# Reshaping a nanobody against CheW

The starting design is a nanobody that sits against strands of the chemotaxis protein CheW from Halobacteriaceae, mainly through CDR2 and the neighbouring framework. All structures and all gains or losses in binding here come from computation, with no experiment to confirm them.

Target: MAAVAAYQVLEFELGGKRYCVALEAVDEIVTNENEITEIPQAPAEVVGVTDLRGETTTIIDPRRALGLSTGAEAKYVVVFATDEEPIGWLIEDVSQVAAHEERALDESVATDAVNGVFKREETFSIWVDPTSIHDTALEAT

Starting design: QVQLQESGGGLVQPGGSLRLSCAASGTIISDYTMGWYRQAPGKERELVASILSDGKLLYAESVEGRFTISRDNVKNTLYLQMNSLKPEDTAMYYCRDGYTKSWGQGTQVTVSS

This is the structural model for those sequences.
């Protein structure tokens, strides 16, 4: 009960704003150096697939899922483990790992893809639910 | 098979310094994301610092400016330089290979007067 009071998150940049996902969902972070093969008729947020060390990984641009501009270079890929193939997100930059207290969470702005916003004195971090984004992307045909 | 051996922990006074080492075998640490994690009693394991294959450094907010992650590719060894240590840094520290998800056995750091 008293031992765990904070959310650990990976913070990253999309569209000039800070976003985060639960750190426990993240398998790894790699540079965006691999060739991505586009898939015909894939959902808009699916960029394609790539081979990460012998594993086929579906690449999603979360900016498309969140309605953000995709003009900025995505320098990194955040890889999430799933029950099936890994899924990677194109991320403009990675910032830090942060711990946010539960009291810092504002859920009044939640959406299907957004759990809420973590507030601090001078910063915000938009907490995104990777499962929600992945489920929506994979259901589209 | 990947093996990770941590060393360099110990008892130190607040404000002191320690340098942790993680000797790796069965992997090439420069090819992958490597990281240091810590776990205090009664708490979940948390990321302290990570170094990506391109050399990008990632720190937990609580240690930024005090800790420095680095690697020596010739020795295939990952380091964590810990300065300005505080009692809240007391924990078992673990090395992790992000590719194979392998962990070391841990090395204890205790900051106490």
């Amino acid at each position: 009960m008293a031992a765990v009071a904070a959310y650990q998150v990976l913070e990253f940049e999309l569209g000039g704003k800070r976003y985060c996902v639960a750190l426990e969902a993240v398998d790894e972070i790699v540079t965006n150096e691999n060739e991505i093969t586009e898939i015909p008729q894939a959902p808009a947020e699916v960029v394609g697939v790539t081979d990460l060390r012998g594993e086929t990984t579906t690449i999603i641009d979360p900016r498309r899922a969140l309605g953000l501009s995709t003009g900025a270079e995505a320098k990194y890929v955040v890889v999430f483990a799933t029950d099936e193939e890994p899924i990677g997100w194109l991320i403009e930059d990675v910032s830090q790992v942060a711990a946010h207290e539960e009291r810092a969470l504002d859920e009044s702005v939640a959406t299907d893809a957004v759990n809420g916003v973590f507030k601090r004195e001078e910063t915000f971090s938009i907490w995104v639910d990777p499962t929600s984004i992945h489920d929506t992307a994979l259901e589209a045909t | 098979q990947v093996q990770l051996q941590e060393s360099g922990g110990g008892l130190v006074q607040p404000g002191g310094s320690l340098r942790l080492s993680c000797a790796a075998s069965g992997t090439i640490i420069s090819d992958y994301t490597m990281g240091w994690y810590r776990q205090a009693p009664g708490k979940e394991r948390e990321l302290v610092a990570s170094i990506l294959s391109d050399g990008k450094l990632l720190y937990a907010e609580s240690v930024e400016g005090r800790f420095t992650i680095s690697r020596d590719n010739v020795k295939n060894t990952l380091y964590l330089q810990m300065n300005s240590l505080k009692p809240e840094d007391t924990a078992m520290y673990y090395c992790r290979d992000g590719y194979t998800k392998s962990w070391g056995q841990g090395t204890q750091v205790t900051v106490s007067s």

Numbering is sequential along each chain and follows no antibody scheme. Binder L52, D54 and K56 gather around target Y76, while binder Y59 and E61 form backbone hydrogen bonds with target V97.

## 1. L58->A

Problem: In CDR2, binder L58 rests against target L10, Q96 and V97. What does trimming it to alanine do?

Solution: Predicted affinity falls sharply. No reliable pose emerges, but a lone methyl group probably leaves too much of this surface uncovered.

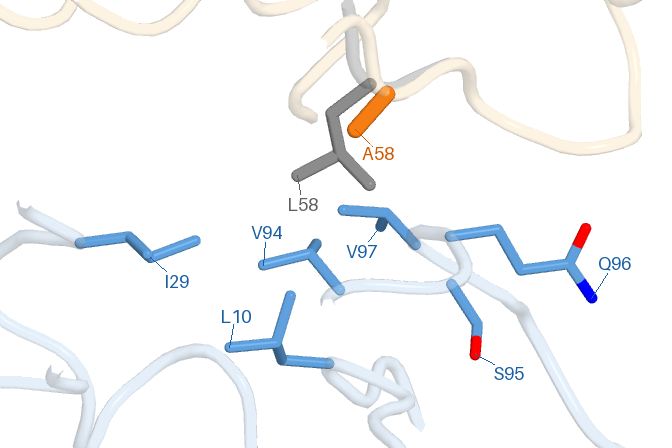
L58->A near target L10, Q96 and V97, with the old side chain gray, the new one orange and target residues blue. Only one of the repeated predictions is pictured each time, with dashes for its possible hydrogen bonds; the text follows the consensus of the predictions, so the two can differ.

## 2. G98->F

Problem: Binder G98 in CDR3 only grazes target E28. How does phenylalanine fare here?

Solution: The score is essentially unchanged, and glycine stays. The ring merely brushes target D27 and E28. Binder L47 gains contacts with target Q8 and L23, to no evident benefit.

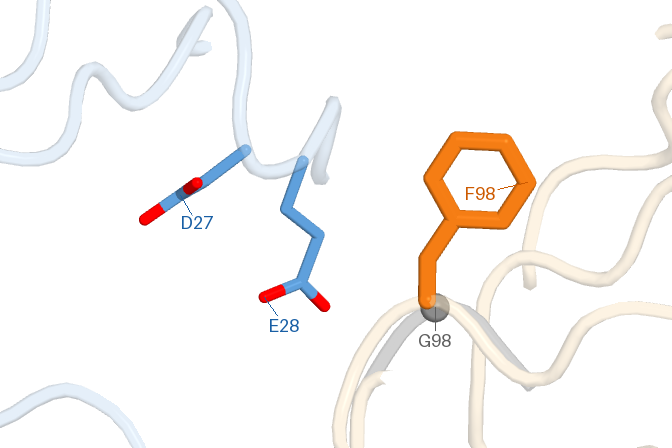
G98->F beside target D27 and E28.

## 3. L58->V

Problem: What if binder L58, lying against target L10, Q96 and V97, becomes valine?

Solution: Predicted affinity rises, making this the current lead. V58 contacts target V94 and Q96. Binder L52 now reaches target V30, and binder S53 and Y99 hydrogen-bond to target E33 and R53, respectively. A compact, branched side chain may let the loop settle closer while keeping packing that alanine cannot supply.

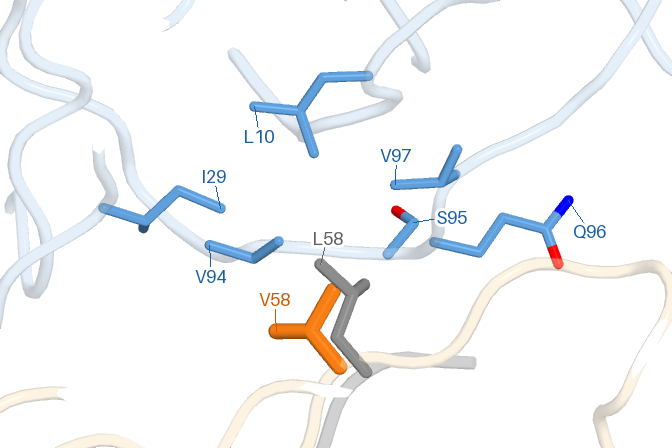
L58->V among target L10, V94, Q96 and V97.

## 4. G98->F

Problem: In the current lead, the backbone of binder G98 hydrogen-bonds to target R53. What does phenylalanine do in this setting?

Solution: The design is inferior by the score. F98 leans on target E28, but the bond to target R53 disappears, as do contacts made by binder L52, S53 and R96. Bulk that was tolerated earlier seems to disturb this fit.

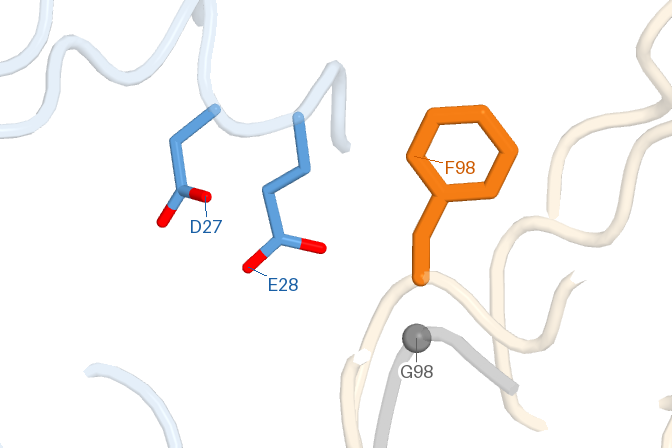
G98->F near target D27 and E28.

## 5. S53->N

Problem: Binder S53 in CDR2 hydrogen-bonds to target T31 and E33. How does asparagine compare?

Solution: Predicted affinity falls. Both bonds survive, but binder L52 loses target V30, suggesting that the larger side chain nudges the loop.

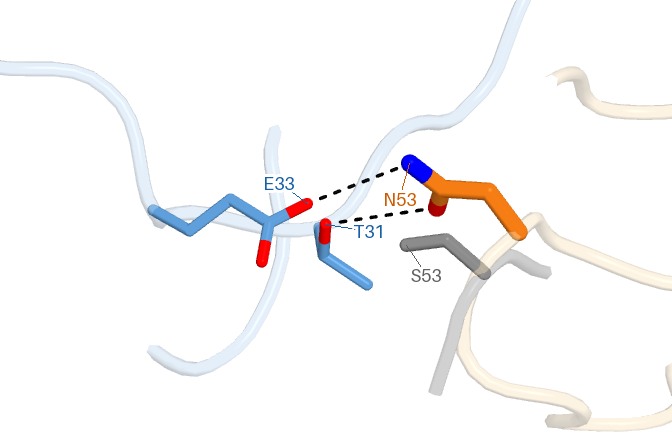
S53->N with target T31 and E33.

## 6. D54->Y

Problem: Binder D54 in CDR2 touches target T31 and Y76, hydrogen-bonding to the latter. What follows a change to tyrosine?

Solution: The design is far inferior by the score. Its pose is uncertain, though the ring may be too large for this polar spot.

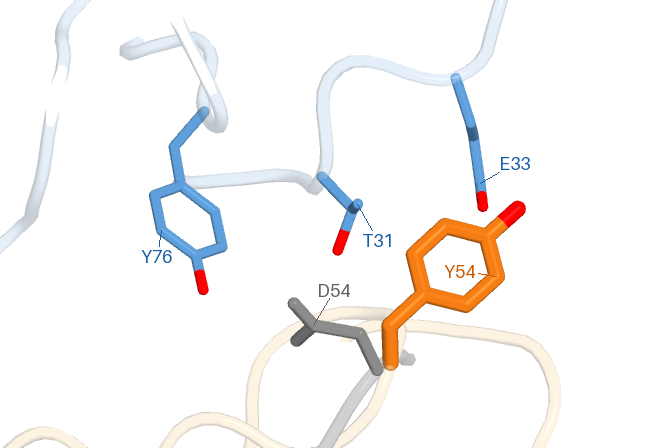
D54->Y laid onto the earlier design's pose, near target T31, E33 and Y76.

## 7. K101->A

Problem: Binder K101 in CDR3 forms salt bridges with target D27 and E55 and lies near positively charged target R53. What does alanine do?

Solution: This design is superior by the score and becomes the current lead, retaining V58. A101 only skims target R53. Binder R96 gains a salt bridge to target E28, though it now lies near target R53 itself, and a few contacts elsewhere are lost. Removing lysine's repulsion and adding this bridge may outweigh those costs.

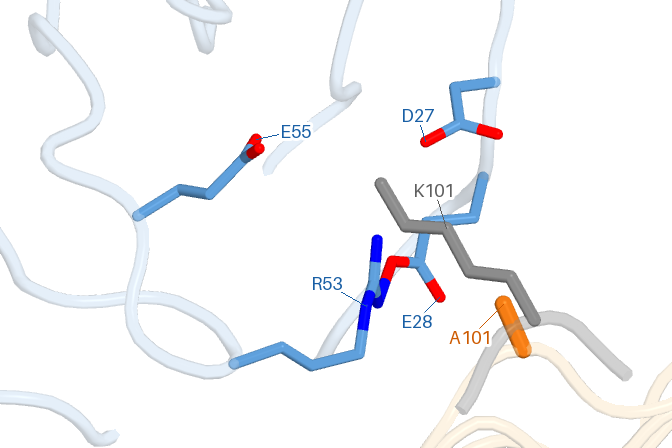
K101->A among target D27, E28, R53 and E55.

## 8. R96->V

Problem: Binder R96 in CDR3 pairs with acidic target D27 and E28, close to target R53. What happens with valine?

Solution: Predicted affinity falls steeply. V96 makes no lasting target contact, and binder L52 and S53 each lose a partner. New packing by binder Y32 and V58 apparently cannot replace the salt bridges.

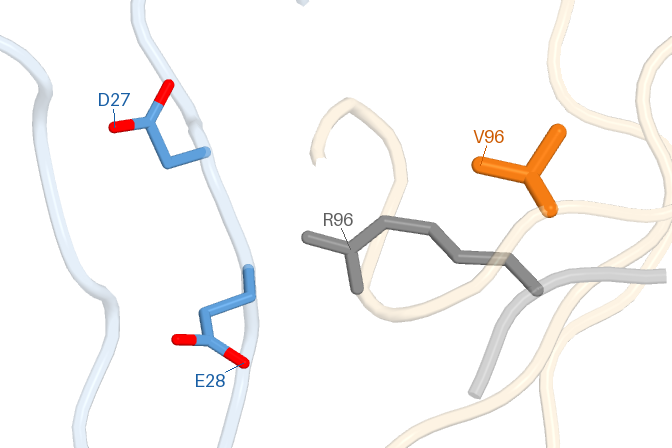
R96->V beside target D27 and E28.

## 9. D54->T

Problem: How does threonine compare with binder D54, which touches target T31 and hydrogen-bonds to target Y76?

Solution: By the score, it is far inferior. There is no dependable pose to explain why, but being small and polar appears insufficient here.

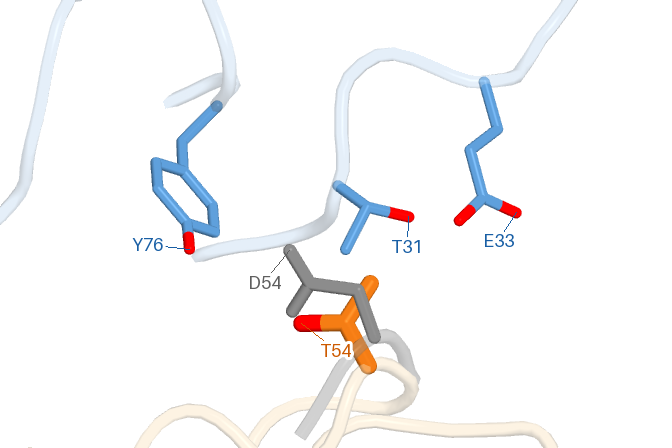
D54->T near target T31, E33 and Y76.

## 10. L52->M

Problem: Binder L52 in CDR2 nestles against target I29, V30 and Y76. What does flexible methionine do?

Solution: Predicted affinity falls a long way. M52 keeps target I29 and Y76 but loses V30. The patch probably favors leucine's branched shape over an unbranched chain.

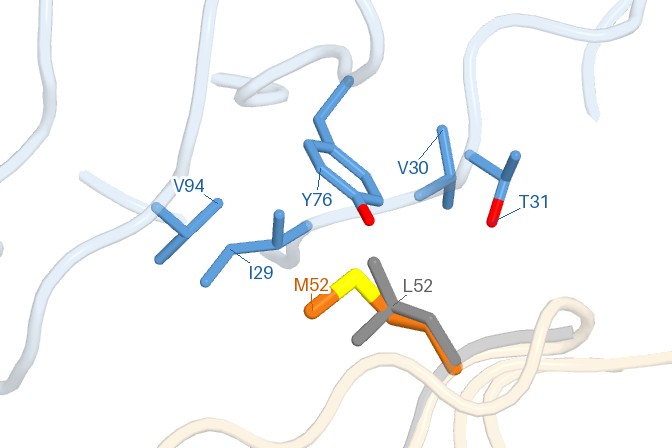
L52->M against target I29, V30 and Y76.

## 11. K56->R

Problem: Binder K56 in CDR2 lies along target Y76 and V94, forms a salt bridge with target D93 and hydrogen-bonds to the V94 backbone. What if it becomes arginine?

Solution: The result is inferior by the score. Arginine makes the same contacts, so they do not explain the loss.

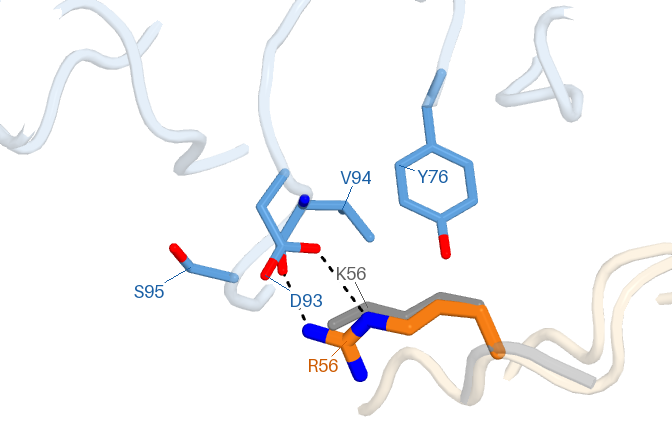
K56->R with target Y76, D93 and V94.

## 12. D54->M

Problem: Binder D54 sits against target T31 and Y76. How does methionine fare in its place?

Solution: Predicted affinity falls heavily, and the pose is unresolved. Together with tyrosine and threonine, this suggests that aspartate's short carboxylate side chain particularly suits the hydrogen bond to target Y76.

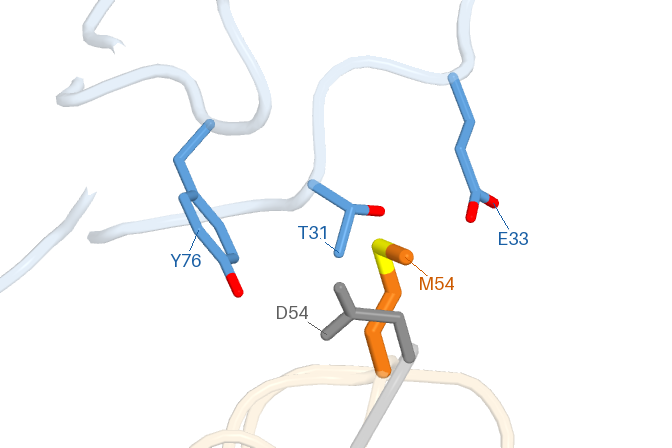
D54->M near target T31, E33 and Y76.

## 13. L52->F

Problem: What if phenylalanine replaces binder L52 against target I29, V30 and Y76?

Solution: The design is markedly inferior by the score. The ring trades target V30 for V94, binder S53 loses its bond to target E33, and binder D54 loses packing against target Y76. The extra bulk probably displaces its neighbours.

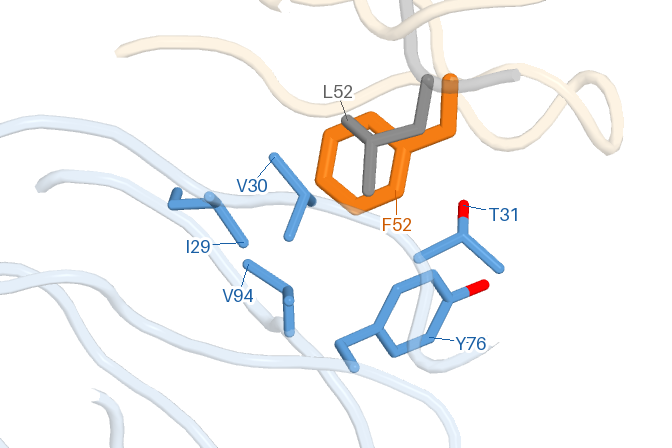
L52->F among target I29, V30, Y76 and V94.

## 14. V58->I

Problem: Binder V58 now rests on target V94. What does the extra carbon of isoleucine do?

Solution: Predicted affinity holds about level, and valine stays. I58 also reaches target I29, but the added contact brings no clear advantage.

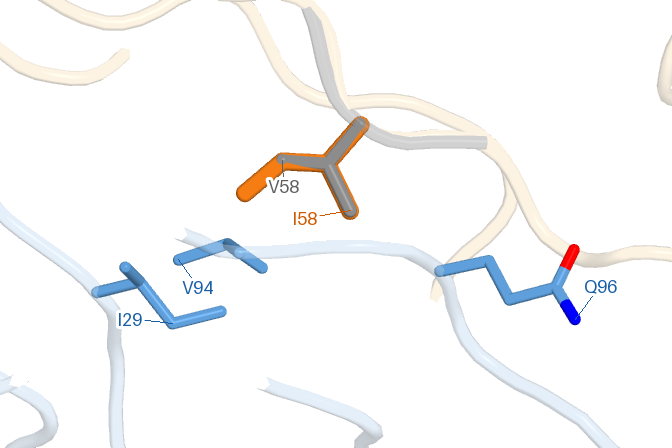
V58->I near target I29, V94 and Q96.

## 15. V58->L

Problem: What if binder V58, in contact with target V94, returns to leucine?

Solution: Predicted affinity falls, even though L58 touches target L10 and Q96 as well as V94. Branching next to the backbone, shared by valine and isoleucine, may matter more than reach.

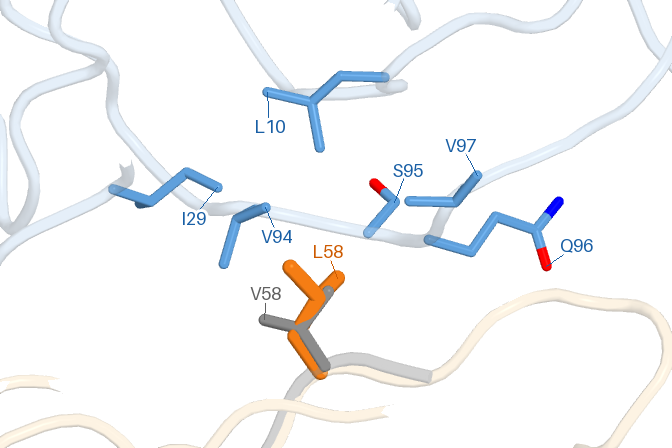
V58->L among target L10, V94 and Q96.

## 16. D31->E

Problem: Binder D31 in CDR1 lightly brushes target E33. How does the longer glutamate compare?

Solution: The two are about even by the score, so aspartate remains. E31 is just as marginal a contact, consistent with a position at the rim of the interface.

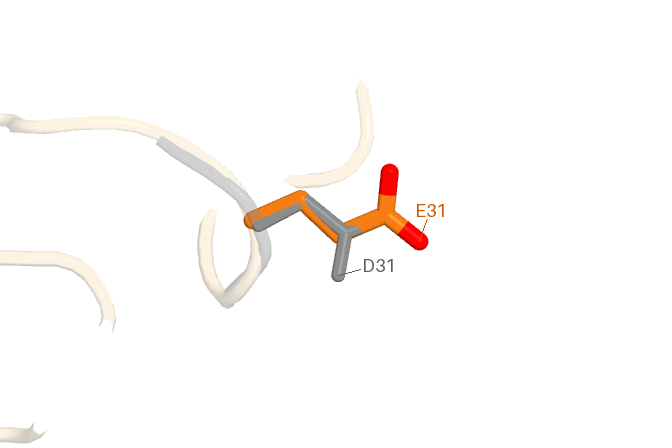
D31->E, with no target residue close enough to draw.

## 17. G98->S

Problem: Binder G98 now makes only glancing contact with target E28 and R53. What does serine do?

Solution: Serine is inferior by the score. Its backbone hydrogen-bonds to target R53, but binder R96 exchanges its salt bridge with target E28 for a bond to the target D27 backbone, probably a poor trade.

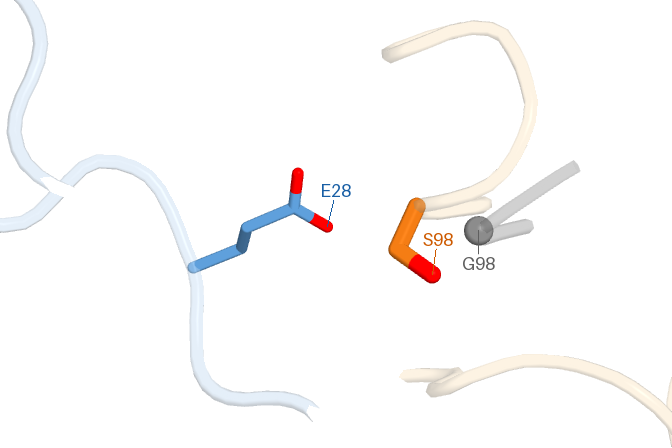
G98->S beside target E28.

## 18. R96->H

Problem: Binder R96 forms salt bridges with target D27 and E28. What follows a change to histidine?

Solution: Predicted affinity falls sharply. H96 holds no stable contact with the target, probably because it is shorter and mostly uncharged.

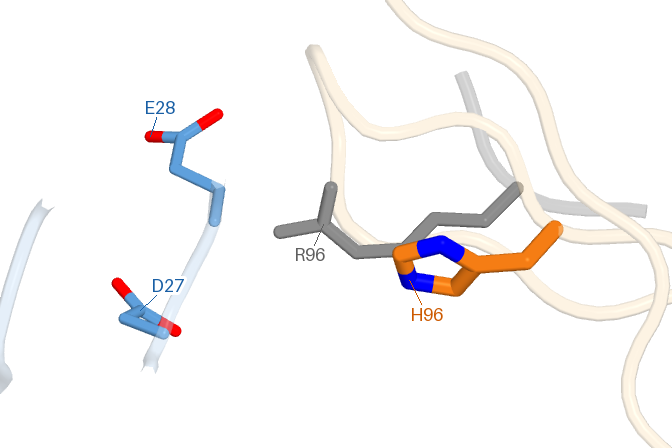
R96->H near target D27 and E28.

## What CheW wants from a binder

The best design carries L58->V and K101->A. It is far superior to the start by the score, and its interface is predicted with moderate confidence.

Final design: QVQLQESGGGLVQPGGSLRLSCAASGTIISDYTMGWYRQAPGKERELVASILSDGKLVYAESVEGRFTISRDNVKNTLYLQMNSLKPEDTAMYYCRDGYTASWGQGTQVTVSS

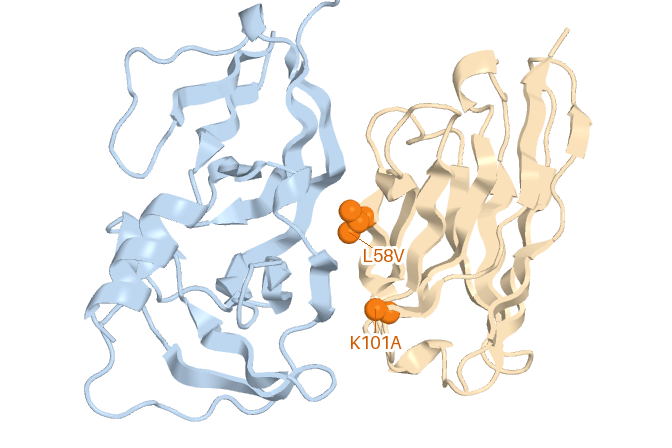
The final complex, with the target pale blue, the binder pale orange and side chains that differ from the start as orange spheres.

The predictions favor a closely fitted CDR2. That means leucine at binder position 52 against target I29, V30 and Y76, serine at 53 for target T31 and E33, aspartate at 54 for target Y76, and lysine at 56 for target D93 and V94. Binder position 58 does best with valine or isoleucine.

In CDR3, they favor arginine at 96 facing target D27 and E28, glycine at 98, and alanine over lysine at 101, near target R53. Binder T33, Y59 and E61 also hydrogen-bond to the target backbone, but were never varied.

The largest predicted losses, and so the changes to avoid, come from replacing binder L52, D54 or R96, or shrinking position 58 to alanine. Even conservative changes can cost predicted affinity here, and extra contacts alone do not ensure a gain.